The target is an Fe2OG dioxygenase domain-containing protein.

Target sequence: MKQLIDVFNYHEDFMSIQEANELFEYLMGIKTLTSMLEIDTETGDSFTFNFGKMIFVDKELKEQNRFPKENWGKSLEWSKHIIPLKKRIEQHTNCEFKTCVCIFYPDGNSGVDYHADKIAFGDTSIIPAISLGEERPFKLRENKSRKEIGLFLKHGSLLIMGARCQDDFEHSLPEDASFKQPRISLTFRKVDE

Starting minibinder sequence: MSREEIVRVVKRAIDKAEESDFPVVITEDDFEDVVEEALDSGVESVREVIRVFVRFIRNHYLQ

Structure prediction before any mutation:
Amino acid sequence: MKQLIDVFNYHEDFMSIQEANELFEYLMGIKTLTSMLEIDTETGDSFTFNFGKMIFVDKELKEQNRFPKENWGKSLEWSKHIIPLKKRIEQHTNCEFKTCVCIFYPDGNSGVDYHADKIAFGDTSIIPAISLGEERPFKLRENKSRKEIGLFLKHGSLLIMGARCQDDFEHSLPEDASFKQPRISLTFRKVDE
Amino acid sequence: MSREEIVRVVKRAIDKAEESDFPVVITEDDFEDVVEEALDSGVESVREVIRVFVRFIRNHYLQ
């Protein structure tokens, strides 16, 4: 537990329920985040890409075209709906975050296998992650030992992935069809200058 | 399903994804990896191939 706190820091009630609901409702209205591609089969069945992605960025980074849509989804400047959260996280961590990656999971059939957040644009020494919507299990696995640790990511919670987390651990949002409602994750990221 | 059948299904899915506003970048290595994963999974239908493709892209795009 103490070693986990050195690498991961979890705040289950970081946002009030009202704040979390308001931000979740706002994000659910962003069509480029929540629209999904359908692929029809020759047999008449259809499937969707059951995920969405976009990124909030500082104005100057957007003007520099630093985050191509093909990798990040649509880039938006920070909106009034997310700026208070951004500032609170910056105050809490004493770090500046110039980007926030948003990922949409429509239900428990969506998830992501074990990975590390490898950043083409730099610094992953600290990644604060906000969870909104459906509360879901989250798995952490240490690379060397393969030991797994589980967290239950609550609506409005903050998970801080700290020093060496991306080097020494992988994380997963396991698929589980029993979860029927959407989840949105927000990961705040530093950018190397 | 044969490799050839799997290849045809995956290419069609890539073409549809590229025609949309959905931001997916699929490399030649990604294409080959999807085909190999489908073969290893023992897929027997177009539906199963598309499931493998969607899962693969989700895992690689959401890093």

All structures and binding outcomes here are computed predictions, not measurements.

## Design 1

The variant with F22L, R47Y and F53G is expected to bind less tightly than the reference, initially the starting minibinder. In the reference, binder loop residue Phe22 rests on target Leu37, Phe49 and Phe51, while on helix 3 Arg47 pairs with target Asp45 and Phe53 touches target Phe49. Glycine removes a hydrophobic contact and may loosen the helix, but no reliable complex emerges to show which mutation matters.

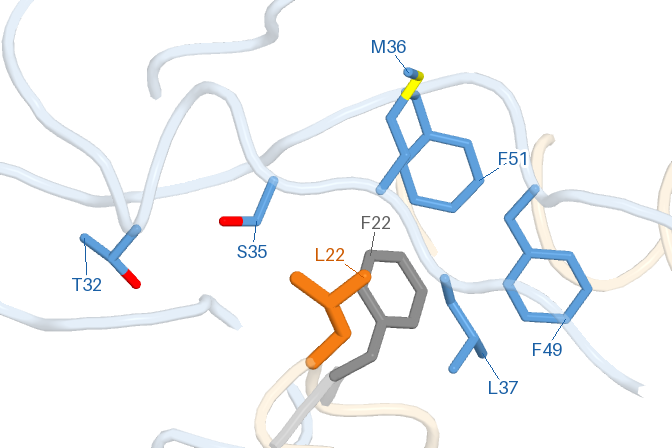
F22L near target Leu37, Phe49 and Phe51, with the old side chain gray, the new one orange and target residues blue. Here and below, any dashes link polar atoms that lie close in one sampled model; only those that persist from model to model count as bonds in the text.

## Design 2

With D21K and P23W, the binder is predicted to bind more weakly than the reference. Both original loop residues meet target Lys69, Asp21 through its backbone and Pro23 by packing. The variant's placement is uncertain, though a positive charge near Lys69 and a bulky, less constrained loop are plausible costs.

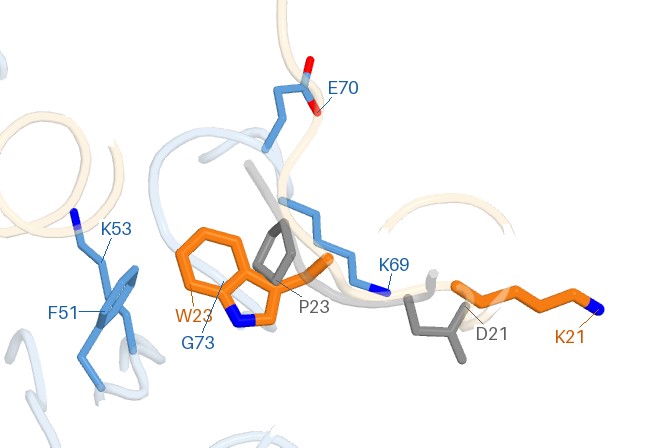
P23W and D21K near target Lys53, Lys69 and Glu70.

## Design 3

The computed verdict on K16R, P23R and L62V is reduced binding. Originally, Lys16 on binder helix 1 lies against target Ile39, Pro23 against target Lys69, and Leu62 near the C-terminus against target Phe51, Lys53, Ile103 and Tyr105. Valine may fill that last site less well, although the variant has no dependable model.

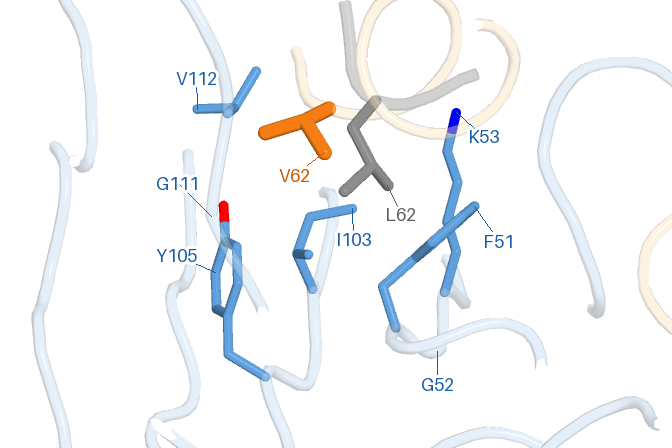
L62V near target Phe51, Lys53, Ile103 and Tyr105.

## Design 4

With the reference as baseline, K16W, V46Y and R47W lower predicted affinity. Large aromatics replace binder Lys16, which touches target Ile39, Val46 on helix 3, which has no stable target contact, and Arg47, which pairs with target Asp45. Crowding is possible, but the complex is too uncertain to confirm it.

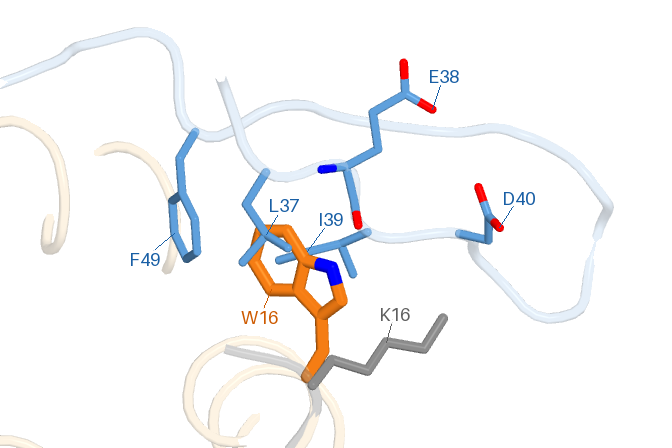
K16W near target Leu37, Ile39 and Phe49, with the variant laid onto the reference's pose.

## Design 5

The R51M and V54A variant is judged worse than the reference in predicted binding. On binder helix 3, Arg51 has no consistent target partner, whereas Val54 sits on target Phe49. Alanine would cover less of that ring, a possible cause that the unresolved pose leaves open.

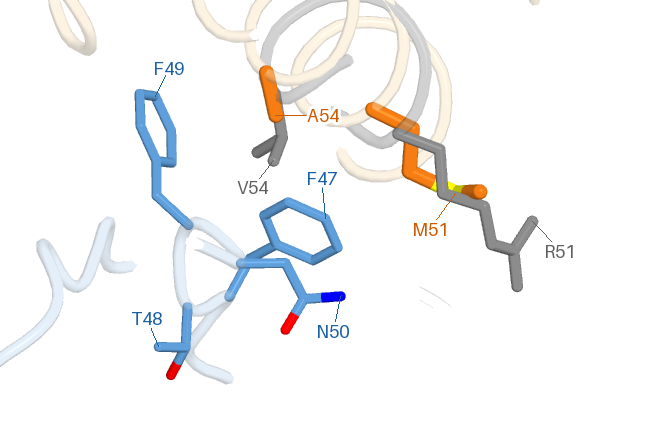
V54A and R51M near target Phe47, Phe49 and Asn50.

## Design 6

The variant with R47V, V54R and R58Y is expected to bind about as tightly as the reference. Binder Val47 trades the salt bridge to target Asp45 for packing on Phe47. Arg54 keeps contact with target Phe49 and adds hydrogen bonds to the Thr48 and Asn109 backbones. Tyr58 loses arginine's salt bridge to target Glu175, but retains the bond to Asn50 and reaches Tyr105 and the Phe104 backbone.

The binder shifts, drawing its Ala17 and Phe22 off target Phe49. Gains and losses appear to cancel, and the reference stays.

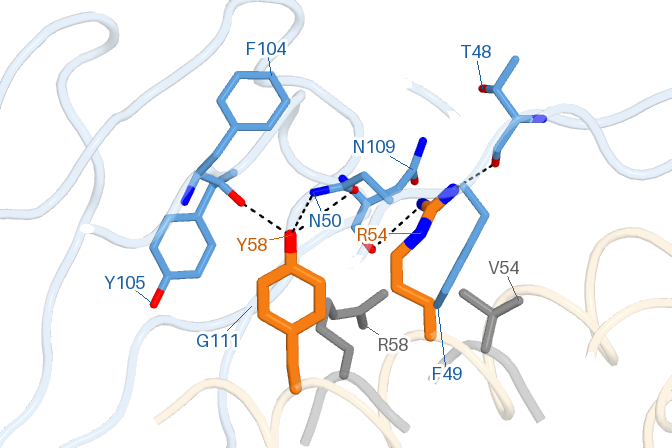
R58Y and V54R near target Thr48, Phe49, Asn50, Phe104 and Asn109.

## Design 7

With A17L, I50L and V54N, the binder is predicted to bind far more strongly than the reference. On helix 1, Leu17 contacts target Leu37 where alanine touched Phe49. On helix 3, Leu50 extends from target Phe47 to Ile39 and Phe49. Asn54 keeps valine's contact with target Phe49, adds Phe47, and hydrogen bonds to both the side chain and backbone of Asn50. Binder Arg12 also gains a bond to the target Asp40 backbone.

Broader hydrophobic coverage beside a well-matched amide probably explains the gain, though no single mutation can be credited. This design becomes the reference.

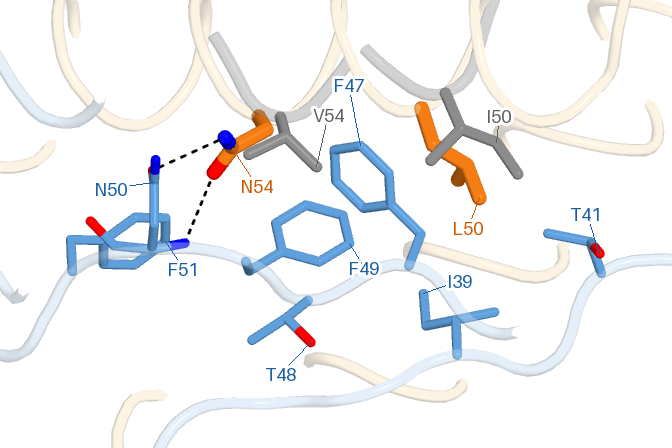
V54N and I50L near target Ile39, Phe47, Phe49 and Asn50.

## Design 8

The computed verdict on N54M and L62W is greatly reduced binding. Methionine cannot reproduce the bonds from binder Asn54 to target Asn50, and tryptophan may be too large for the place Leu62 occupies among target Phe51, Lys53 and Ile103. Both remain inferences, as no convincing complex forms in the model.

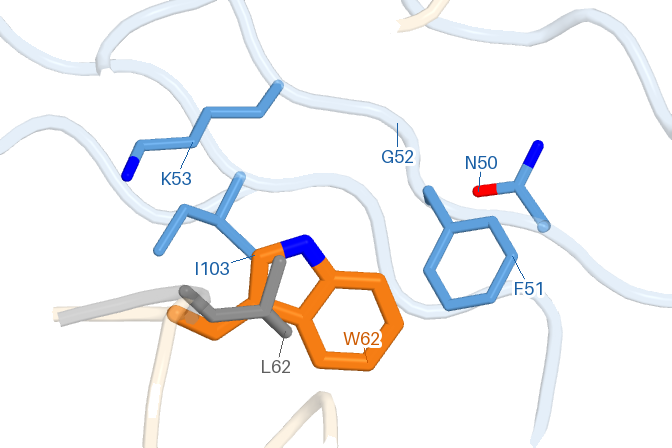
L62W near target Phe51, Lys53 and Ile103.

## Design 9

Relative to the reference, V25N and F53L raise predicted affinity. Binder loop residue Asn25 lies against target Glu70, as valine did, and Leu53 keeps phenylalanine's contact with target Phe49. Binder Ile57 now also touches Phe49. An amide may suit the charged neighbor, and leucine may let helix 3 settle, but these similar contacts explain little. Both mutations are carried forward.

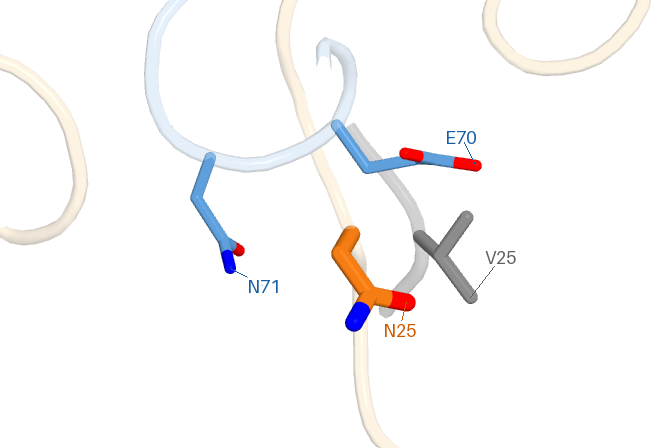
V25N near target Glu70 and Asn71.

## Design 10

The R12Y and R47H variant is judged about equivalent to the reference in predicted binding. On binder helix 1, Tyr12 exchanges the bond to the target Asp40 backbone for packing on Ile39. His47 stays on target Phe47 but loses arginine's links to Asp45 and the Ser46 backbone. These polar contacts seem replaceable, and the reference is unchanged.

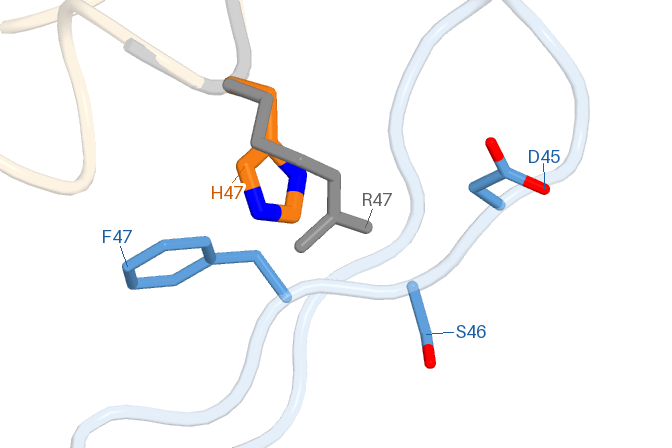
R47H near target Asp45, Ser46 and Phe47.

## Design 11

The variant with A13D and N25Q is expected to bind far less tightly than the reference. On binder helix 1, Ala13 only grazes target Ile39 and Phe49, whereas Asp13 presses a charge against Ile39. Binder Arg12, Lys16 and Leu53 lose their contacts with target Asp40, Ile39 and Phe49, respectively. Gln25 keeps asparagine's packing on target Glu70 and adds a backbone hydrogen bond, so the carboxylate on a greasy surface is the likelier cause.

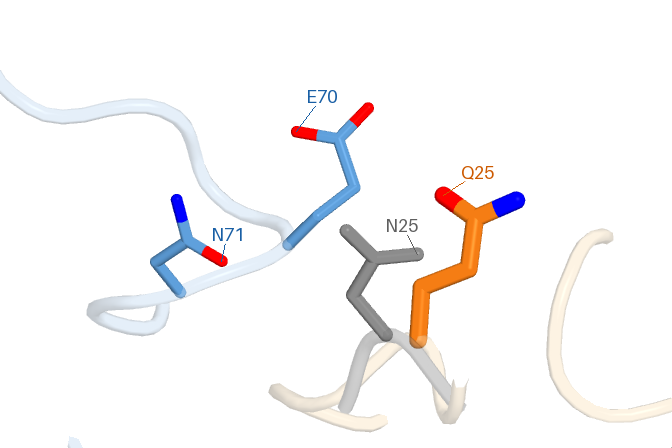
N25Q near target Glu70 and Asn71.

## Design 12

With L50F, I57L and R58D, all on helix 3, the binder is predicted to bind far more weakly than the reference. Phe50 adds target Thr41 and Phe49 to leucine's partners, and Leu57 preserves packing on target Phe49 and Phe51. Asp58, however, gives up arginine's contacts with target Asn50, Phe51, Ser110 and Gly111, and puts a negative charge near its former salt-bridge partner Glu175. Binder Asn54 also loses its bonds to target Asn50.

Because Design 6 tolerates a neutral tyrosine at position 58, repulsion and lost hydrogen bonds probably matter more than the missing salt bridge.

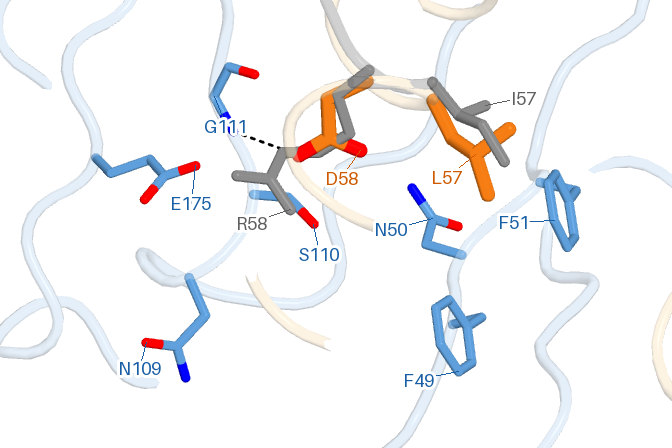
R58D and I57L near target Phe49, Asn50, Phe51 and Glu175.

## Design 13

The computed verdict on P23Y and R51F is essentially unchanged binding. Binder Tyr23 lies against target Lys69 and Glu70, where proline touched Gly73, and Phe51 of the binder takes over arginine's packing on target Phe47. Both sites appear to accept an aromatic ring without net benefit, so neither mutation is kept.

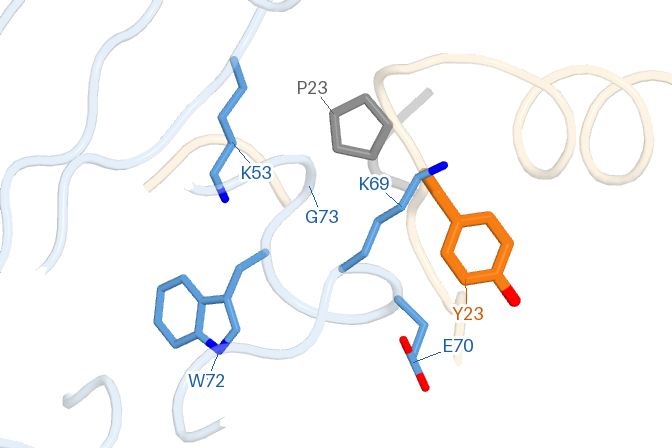
P23Y near target Lys69, Glu70 and Gly73.

## Design 14

Against the reference, A13R, R55Q and Y61P sharply lower predicted affinity. Arginine brings bulk and charge to binder position 13, beside target Ile39 and Phe49. Glutamine removes the salt bridge from binder Arg55 to target Asp113. Proline may distort the end of helix 3, where the Tyr61 backbone bonds to target Lys53. Without a trustworthy pose, these effects cannot be separated.

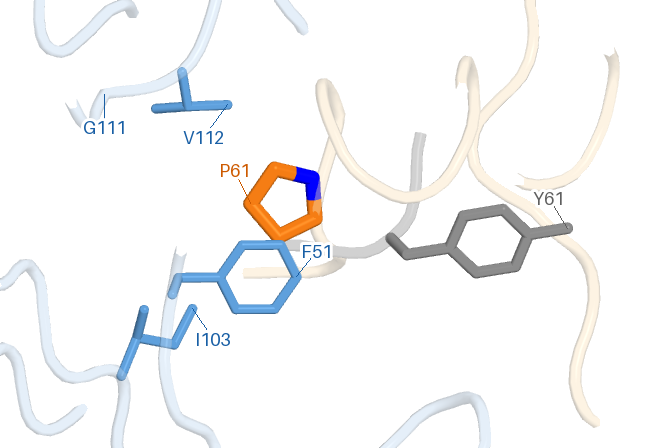
Y61P near target Phe51, Ile103 and Val112.

## Design 15

The L50G and L62V variant is judged far worse than the reference in predicted binding. Binder Leu50 covers target Ile39 and Phe47, but glycine scarcely reaches Phe47, and binder Arg47 and Arg51 also leave that ring. Val62 keeps leucine's contacts with target Phe51 and Ile103 and adds Val112. The gap at position 50, perhaps with a weakened helix, is therefore the more plausible cause.

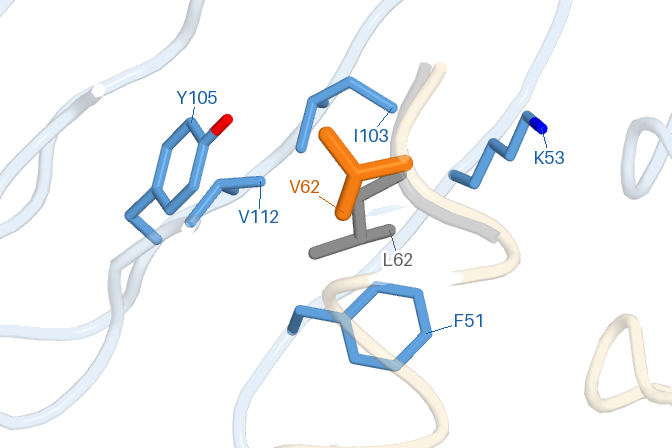
L62V near target Phe51, Ile103 and Val112.

## Design 16

The variant with F22L and V46P is predicted to bind more tightly than the reference. Binder Leu22 gives up phenylalanine's contacts with target Met36, Leu37 and Phe49, keeps Phe51, and forms a backbone hydrogen bond to Lys69. The surrounding loop gains contacts, with binder Asp21 bonding to target Thr32 and Pro23 meeting target Lys53 and Asn71. Pro46, early in helix 3 where proline is more easily accommodated, adds target Thr43 to valine's contact with Thr41.

A reseated loop may account for the gain. F22L also occurs in Design 1, so its effect may depend on the accompanying residues. Both mutations are kept.

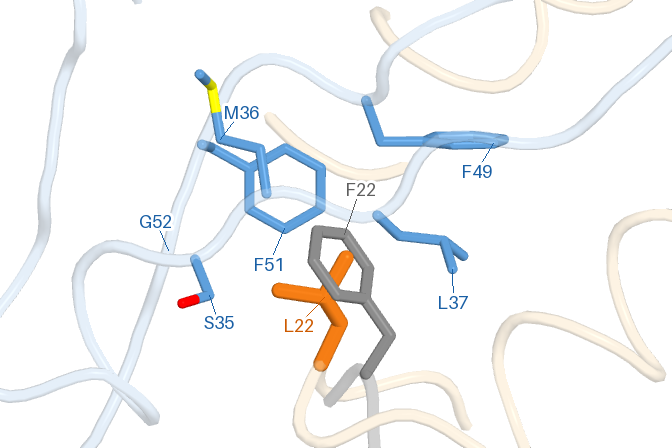
F22L near target Met36, Leu37, Phe49 and Phe51.

## What the predictions favor

Design 16 is the best overall, with a confidently modelled interface and much stronger predicted binding than the start. It carries A17L, F22L, V25N, V46P, I50L, F53L and V54N.

Final sequence: MSREEIVRVVKRAIDKLEESDLPVNITEDDFEDVVEEALDSGVESPREVLRVLNRFIRNHYLQ

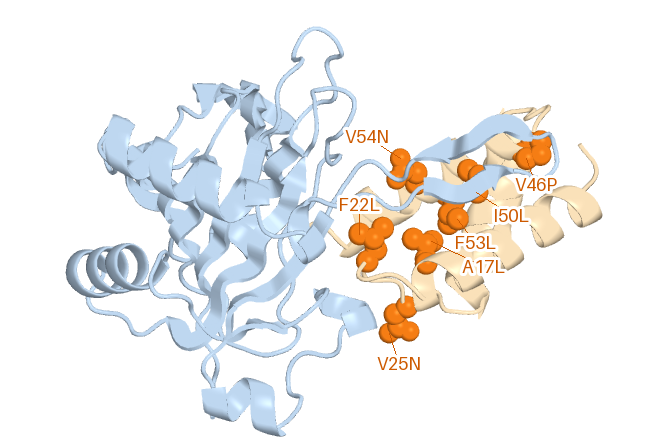
The final complex, with the target pale blue, the binder pale orange and side chains that differ from the start as orange spheres.

The predictions favor covering target Leu37, Ile39, Phe47, Phe49 and Phe51 with medium-sized hydrophobic side chains: leucine at binder positions 17, 22, 50 and 53, and isoleucine at 57. Leucine at 62 continues this packing toward target Ile103.

Around that surface, they favor binder Asn54 and Arg58 bonding to target Asn50, Arg58 also pairing with target Glu175, and binder Arg55 and Asn59 facing target Asp113. Asparagine suits binder position 25 beside target Glu70 and Asn71, and proline suits 46 beside target Thr41 and Thr43. Binder positions 12, 23, 47 and 51 tolerate some substitutions.

They disfavor charge at binder position 13, an acid at 58, glycine at 50 or 53, proline at 61 and tryptophan at 62. Every mutation is tested alongside others, so each of these preferences is an inference.